# Mutating a minibinder against SufB

The target was the FeS cluster assembly protein SufB from Verrucomicrobiota, possibly a single domain of it.

Target sequence: MVLNGRKARGEVLSIALANDGQHQDTGAKMIHNADETSSNIISKSISIGNGRSSYRGMVHIPEHLRGCKNNTECDALLINTNSRTDTFPAITVRGNGNSVQHEASVSKLSAEQIFYMMQRGLSEGEAMSLSVNGFVNDLMKHFPMEYSVELKRLIDLEMEGSVG

Starting binder, 73 residues: RLRYRIDVKPKPDGTLEVSFSFRDENGEEFSFTFDVDAKGLGILFRFDDDDGRVRFEFELLTPEELEEWWRRR

Co-folded model of the target and the binder:
């Protein structure tokens, strides 16, 4: 994504799911070309089984610009003990008055929570789907409702395919 | 739950101020700030989260090297 207009704003929202045996590579390239531009990246990733998710982000703010900002938030959910995540922020920021901020979290799905949900009548796949949907729920608030419903269906299908 | 944050701010003298903070699974935090003389270079950070350990590394790369890195993955 390239920000060419003064005070232009760009946002990338992404969700990735790395199922067993998969390696998903996500990220965004944000290039600032005008003063007072801002970029925002929010990435949620889920790794299941021995799946691996990698975030690669690139942010470029050249020296002649002023008042530019990037904010990146990367959150990962690891479902199983062999699930993996990597984060590689690449930052080129120069020029006084510009800034880059990258925040991330990594959470592991609790076996106790899954067991509790199964004791309340959910299958393992249903319990995992509910947990994953909760993890992405804040991001889904930024999508139109019809996208949110379809995304939840796709997540549920992926979680069903990963059980067993 | 592991959480980390990186803030990068250029300074008037041409160096980059890098601030790092980390919160472990028990809620314990640590943070540090350092300056990097990265004239003409970009910073590639690497976070490995394996077995609940966070390994924080960075590398200074030319714009050409960063483009090459971007294209490989």
């Amino acid at each position: 994504m390239v920000l060419n207009g003064r005070k232009a704003r760009g946002e990338v929202l992404s969700i990735a799911l790395a199922n067993d045996g998969q390696h998903q590579d996500t990220g965004a390239k944000m290039i600032h070309n005008a003063d007072e531009t801002s970029s925002n990246i929010i990435s949620k990733s889920i790794s299941i089984g021995n799946g691996r998710s990698s975030y690669r982000g690139m942010v470029h703010i050249p020296e002649h610009l002023r008042g530019c900002k990037n904010n990146t938030e990367c959150d990962a959910l690891l479902i199983n003990t062999n699930s993996r995540t990597d984060t590689f922020p690449a930052i080129t920021v120069r020029g006084n008055g510009n800034s880059v901020q990258h925040e991330a979290s990594v959470s592991k799905l609790s076996a106790e929570q899954i067991f509790y949900m199964m004791q309340r009548g959910l299958s393992e796949g249903e319990a995992m789907s509910l947990s994953v949907n909760g993890f992405v729920n804040d991001l889904m608030k930024h999508f139109p409702m019809e996208y949110s419903v379809e995304l939840k269906r796709l997540i549920d299908l992926e979680m069903e395919g990963s059980v067993g | 739950r592991l959480r980390y944050r990186i803030d990068v701010k250029p300074k008037p003298d041409g160096t980059l101020e890098v601030s790092f903070s980390f919160r472990d699974e028990n809620g314990e935090e640590f943070s540090f700030t350092f300056d990097v003389d990265a004239k003409g270079l970009g910073i590639l950070f690497r976070f490995d989260d394996d077995d609940g350990r966070v390994r924080f590394e960075f590398e200074l790369l030319t714009p050409e090297e960063l483009e090459e890195w971007w294209r490989r993955r």

The site consisted mostly of beta strands. The binder's first strand paired with the target's backbone from Val100 to Val106, and its fourth strand from Thr87 to Ile91. Its helix and tail lay against target Lys29, Arg56 and Met58.

All structures and binding effects here were computed, and only experiments could confirm them. Each step mutated the template, meaning the best binder so far.

## Step 1: arginines 3 and 5 to tyrosine

Predicted affinity fell with this pair. Binder Arg5 had hydrogen-bonded to target Gln101, while Arg3 only grazed the site. Losing that bond may have mattered, but the variant could not be placed reliably.

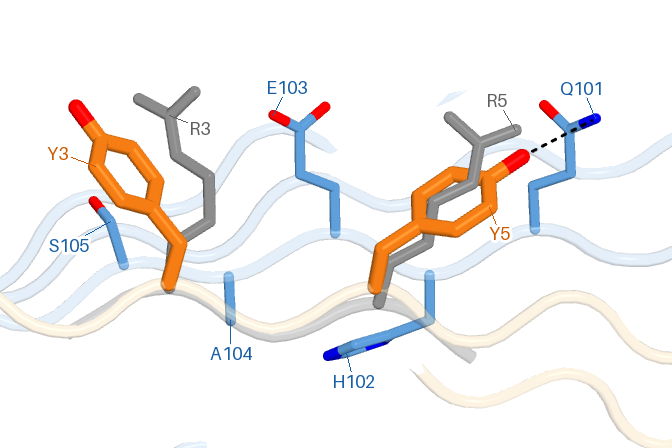
Arginines 3 and 5 to tyrosine near target Gln101 to Ser105, with old side chains gray, new ones orange and target residues blue. Dashes in these pictures mark polar contacts in a single prediction; the description keeps to bonds found in a majority of the models.

## Step 2: arginine 5 to glutamine, leucine 44 to isoleucine, phenylalanine 45 to methionine

This variant was inferior by the score. Binder Leu44 had rested on target Ala90, and Phe45 on target Pro89 and Ile91. Reshaping both may have loosened the fit, although Arg5 changed too and the new geometry was uncertain.

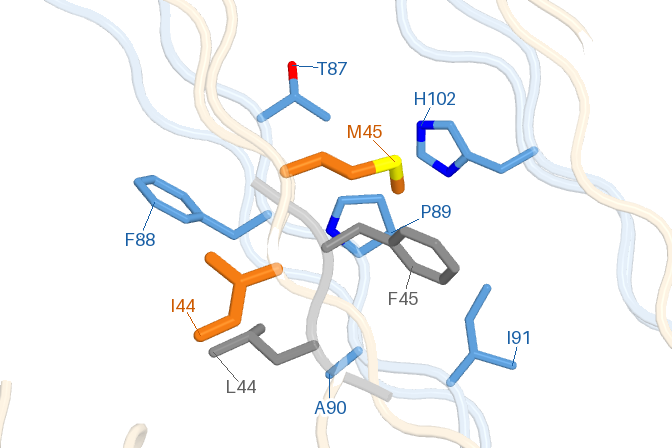
Phenylalanine 45 to methionine and leucine 44 to isoleucine, overlaid on the template's pose near target Pro89, Ala90 and Ile91.

## Step 3: arginine 5 to leucine, arginine 46 to threonine, aspartate 50 to glutamate

These mutations lowered predicted affinity. Leucine cannot reproduce binder Arg5's side-chain hydrogen bond, and threonine offers less reach than Arg46, which had lain against target Phe88. No dependable model emerged to support either explanation.

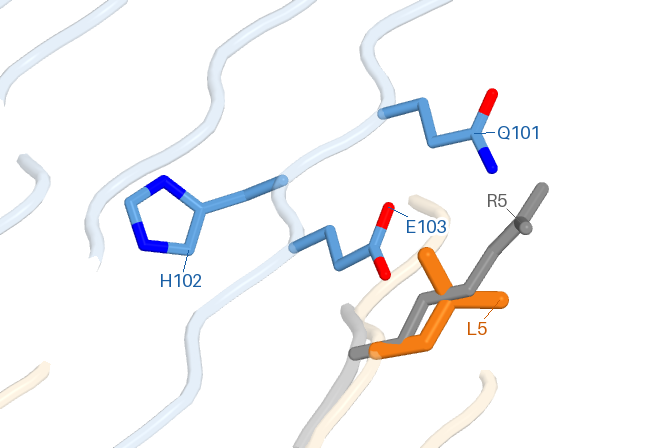
Arginine 5 to leucine beside target Gln101, His102 and Glu103.

## Step 4: aspartate 48 to threonine, aspartate 50 to glutamine, valine 54 to phenylalanine

This variant was superior by the score and became the template. Binder Asp48 had sat near target Asp86, so neutral threonine plausibly relieved charge repulsion. Where Asp50 had only brushed target Arg84, Gln50 packed against it and hydrogen-bonded to the backbone of target Asn82. Position 54 made no lasting target contact in either form. The three contributions could not be separated.

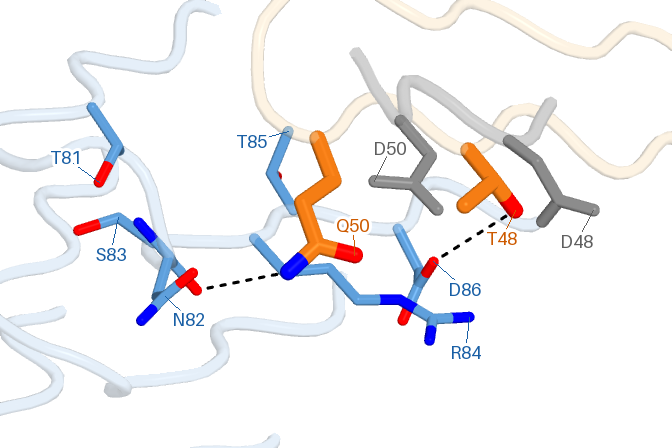
Aspartate 48 to threonine and aspartate 50 to glutamine near target Asn82, Arg84 and Asp86.

## Step 5: tryptophan 70 to leucine, arginine 72 to methionine

Predicted affinity dropped. Binder Trp70 had covered target Ala28, Lys29, Gly57 and Met58, while Arg72 made a backbone hydrogen bond to target Arg56. Leucine may be too small for that broad patch, though the variant's placement was unresolved.

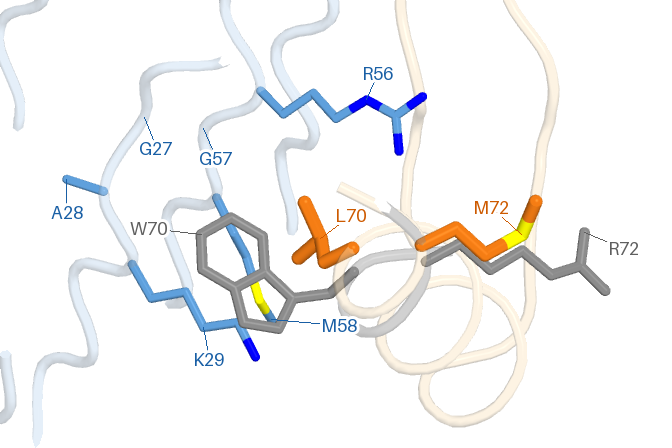
Tryptophan 70 to leucine and arginine 72 to methionine near target Lys29, Arg56 and Met58.

## Step 6: leucine 44 to glycine, arginine 73 to lysine

The score judged this pair inferior. Glycine removed the side chain that met target Ala90, and it generally destabilizes strands. Binder Arg73 had made only marginal contact in this template. Without a trustworthy complex, the cause stayed open.

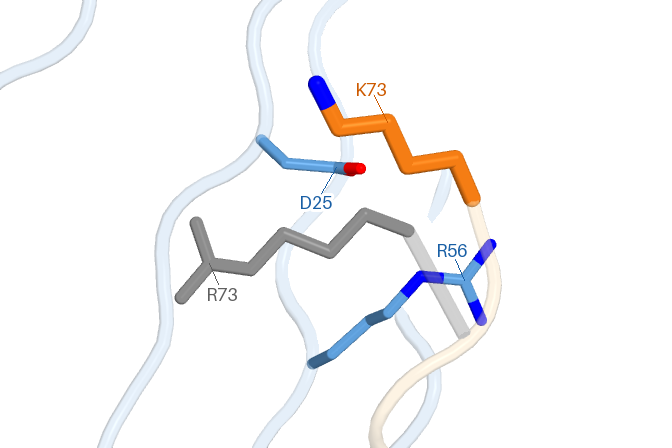
Arginine 73 to lysine beside target Asp25 and Arg56.

## Step 7: lysine 11 to leucine, arginine 72 to asparagine

The result was a fall in predicted affinity. Binder Lys11 had scarcely reached target Asn96, and Arg72's bond to target Arg56 involved backbone. Those contacts did not explain the loss, and the new ones could not be assigned.

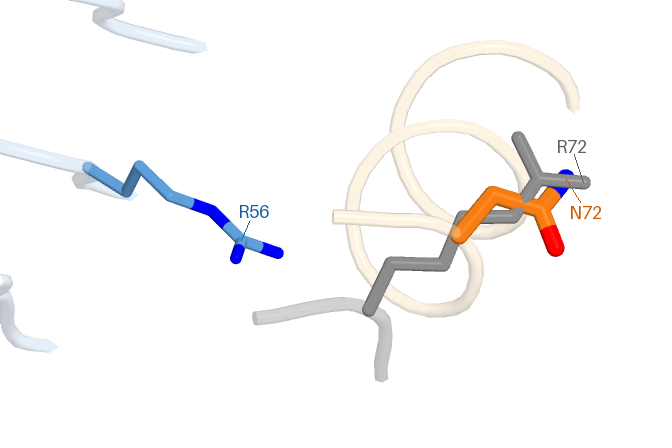
Arginine 72 to asparagine, superimposed on the template's pose beside target Arg56.

## Step 8: phenylalanine 45 to isoleucine, arginine 46 to histidine, tryptophan 69 to glutamine

Predicted affinity fell sharply. The three original side chains had together covered target Phe88 through Ile91, with binder Trp69 also lying against target Arg56. Removing two large aromatics probably stripped away nonpolar packing, but no convincing arrangement was found for the variant.

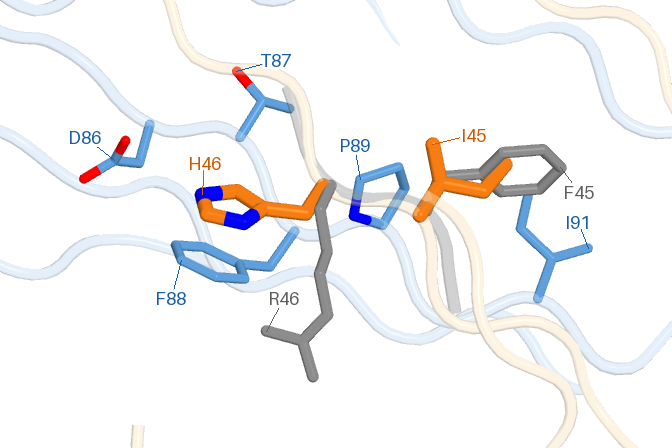
Phenylalanine 45 to isoleucine and arginine 46 to histidine near target Phe88, Pro89 and Ile91.

## Step 9: aspartate 7 to threonine, alanine 38 to histidine

By the score, this variant was far inferior. Binder Asp7 had only skimmed target Val100 and Gln101, and Ala38 had made a backbone hydrogen bond to target Arg94. Histidine might have crowded the loop, but the binding mode was uncertain and the size of the loss unexplained.

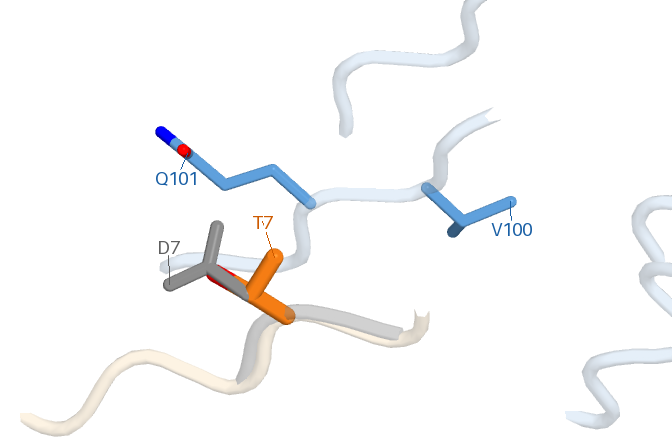
Aspartate 7 to threonine beside target Val100 and Gln101.

## Step 10: proline 10 to glutamine, isoleucine 43 to tyrosine, arginine 46 to phenylalanine

A large fall in predicted affinity followed. Binder Pro10 had nestled against target Val93, Arg94 and Gly95, Ile43 had paired with target Ile91, and Arg46 had met target Phe88. Both binding strands may have been disturbed, though the model was too uncertain to show how.

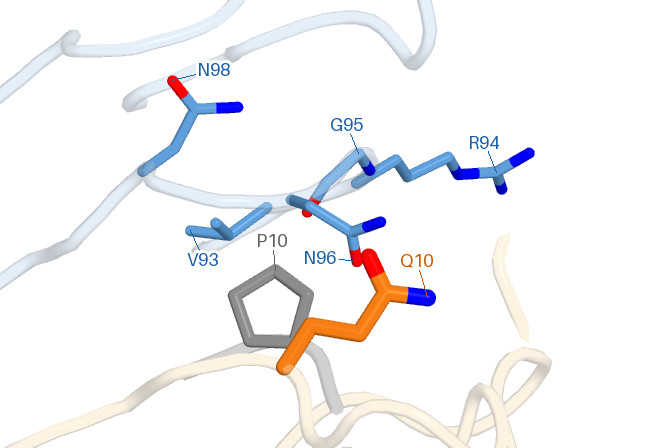
Proline 10 to glutamine near target Val93, Arg94 and Gly95.

## Step 11: aspartate 49 to phenylalanine, glutamate 64 to alanine

Predicted affinity rose, and both mutations were carried forward. Binder Phe49 kept the backbone pairing with target Thr85 and extended packing from target Val106 to Leu78 and Lys108. Binder Thr48 also gained contact with target Arg84.

An aromatic ring suits these aliphatic side chains, including lysine's hydrocarbon stem, better than a carboxylate does. Position 64 had no steady target contact, but alanine could have helped by stabilizing the helix.

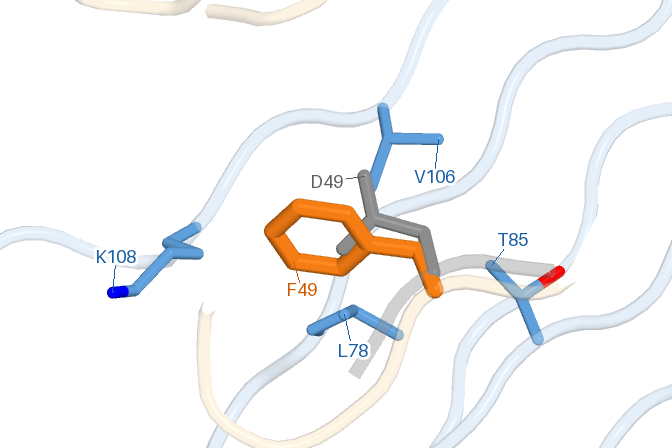
Aspartate 49 to phenylalanine among target Leu78, Thr85, Val106 and Lys108.

## Step 12: arginine 5 to glutamine, valine 8 to isoleucine

The score was essentially unchanged, so the template stayed. Binder Gln5 lay against target Gln101 and Glu103, giving up the salt bridge Arg5 had formed with the latter. Ile8 reproduced valine's contacts with target Ile91, Val93 and Val100. The salt bridge appeared dispensable in this combination.

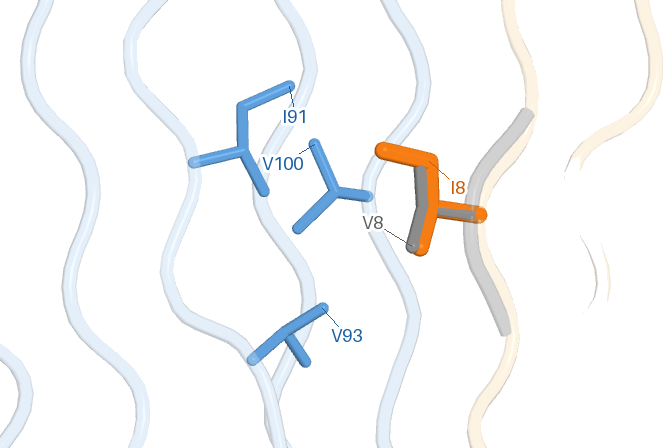
Valine 8 to isoleucine beside target Ile91, Val93 and Val100.

## Step 13: arginine 1 to serine, alanine 38 to glycine

This pair proved superior by the score and entered the template. Binder Ser1 settled against target Ser107, which arginine had hardly touched, while position 38 stayed in slight contact with target Arg94. Binder Leu16 gained packing on that arginine, and Pro12 lost it on target Asn96. The smaller residues may have let the binder reseat.

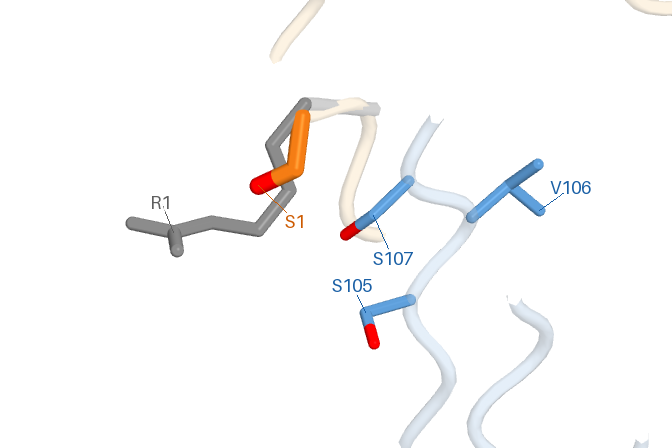
Arginine 1 to serine near target Ser105, Val106 and Ser107.

## Step 14: tyrosine 4 to arginine, glutamate 67 to aspartate

Predicted affinity declined. Binder Arg4 preserved tyrosine's contacts with target Thr87 and Ala104, but Asp67 lost the salt bridge to target Lys29, probably because it is one carbon shorter. Binder Leu2 also lost packing on target Val106, although Trp69 gained some on target Met58.

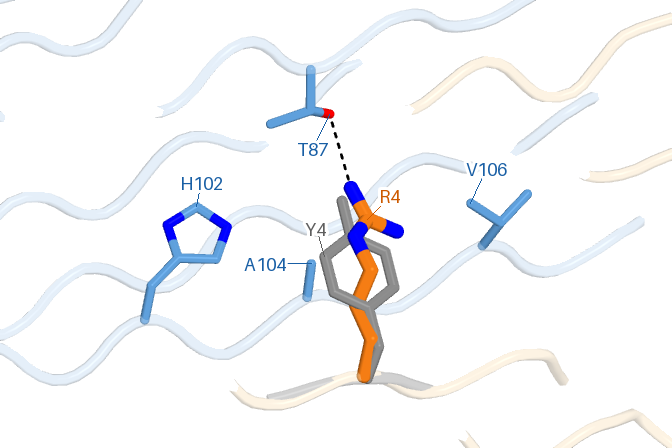
Tyrosine 4 to arginine near target Thr87, His102, Ala104 and Val106.

## Step 15: glutamate 25 to asparagine, leucine 66 to valine

Predicted affinity held about level, and neither mutation was kept. Binder Asn25 lost the salt bridge to target Lys108, and Leu2 its packing on target Val106. Closer contacts of binder Val66 with target Met58, and Leu44 with target Phe88, may have compensated.

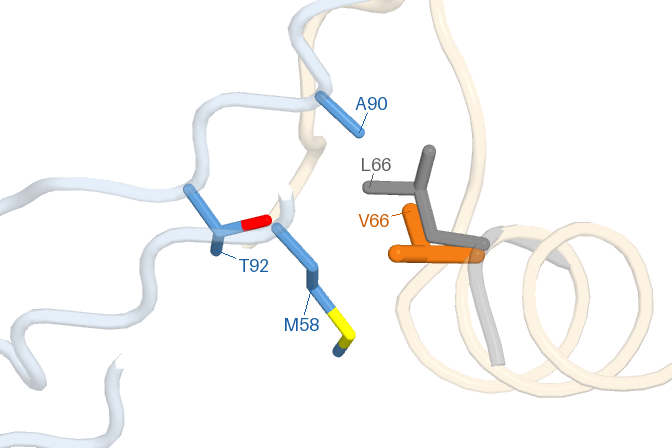
Leucine 66 to valine near target Met58, Ala90 and Thr92.

## Step 16: leucine 2 to tyrosine, glutamate 25 to isoleucine

The variant scored as inferior. Binder Tyr2 retained backbone pairing with target Val106 but not leucine's packing, and Ile25 could not form a salt bridge with target Lys108. These losses resembled those of step 15, with no new contacts to offset them.

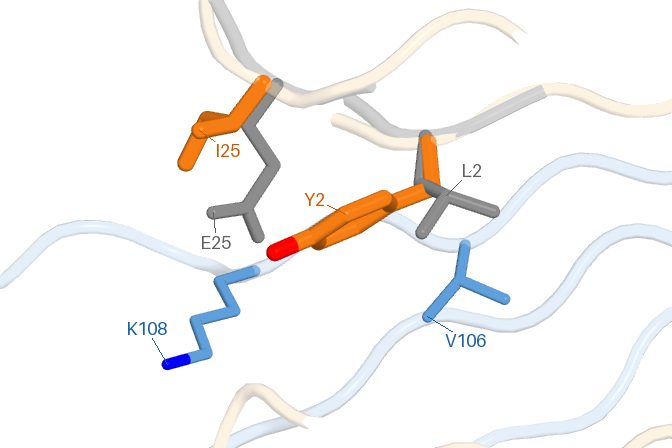
Leucine 2 to tyrosine and glutamate 25 to isoleucine near target Val106 and Lys108.

## Step 17: leucine 41 to tyrosine, phenylalanine 47 to asparagine

Together these raised predicted affinity, giving a new template. Binder Phe47 had leaned on target Thr87 and Pro89. Asn47 kept the strand pairing and added hydrogen bonds to that threonine's backbone and side chain, suggesting that an amide suited this polar spot.

Binder Tyr41 retained the backbone bond to target Arg94. Elsewhere, binder Pro12 and Trp69 gained packing while Arg5 and Arg73 lost some, so neither mutation could take sole credit.

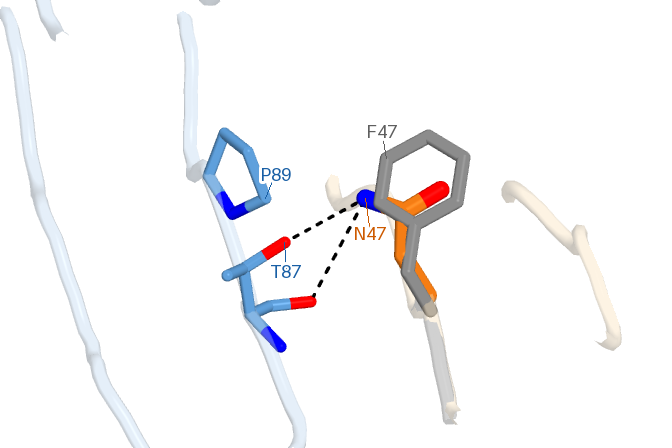
Phenylalanine 47 to asparagine beside target Thr87 and Pro89.

## Step 18: proline 10 to serine, leucine 16 to tryptophan

This combination was inferior by the score. Binder Ser10 hydrogen-bonded to the backbone of target Gly95, Gly97 and Asn98, but neither new residue packed closely on target Val93 as its predecessor had. Binder Arg55 also approached the like-charged target Arg84. Lost packing and repulsion may have outweighed the added bonds.

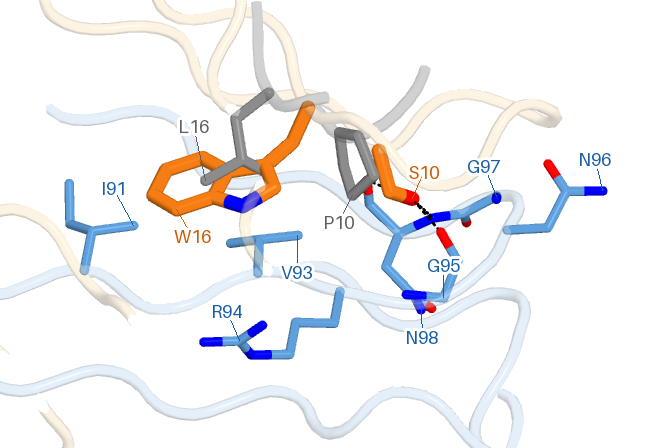
Proline 10 to serine and leucine 16 to tryptophan near target Val93, Arg94, Gly95 and Asn98.

## The final design

The template from step 17 was the best overall, far superior to the start by the score. It combined the mutations of steps 4, 11, 13 and 17.

Final sequence: SLRYRIDVKPKPDGTLEVSFSFRDENGEEFSFTFDVDGKGYGILFRNTFQDGRFRFEFELLTPAELEEWWRRR

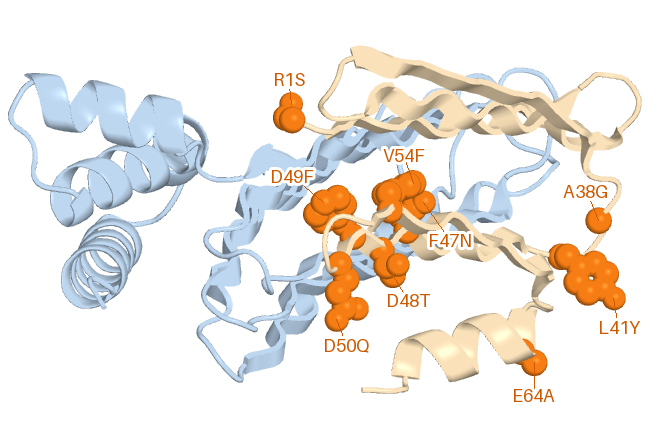
The final complex, with the target pale blue, the binder pale orange and side chains that differ from the start as orange spheres.

## What this target wants

The predictions favored backbone pairing through binder positions 2, 4, 6 and 8 on one strand and 43, 45, 47 and 49 on the other. Nonpolar side chains accompanied it: Leu2 and Phe49 at target Val106; Val8, Pro10 and Leu16 at target Val93; and Leu44 and Phe45 across target Phe88 to Ile91. On the binder's helix, the large rings of Trp69 and Trp70 covered target Arg56 and Met58.

The preferred polar residues were Asn47 at target Thr87, neutral Thr48 beside target Asp86, Gln50 at target Arg84, and glutamates 25 and 67 reaching target Lys108 and Lys29. Small residues were favored at binder positions 1 and 38.

The predictions disfavored an acid beside target Asp86, smaller replacements for the aromatics at 45, 69 and 70, and giving up packing on target Val93. Because every step combined mutations, each single-position preference remained an inference.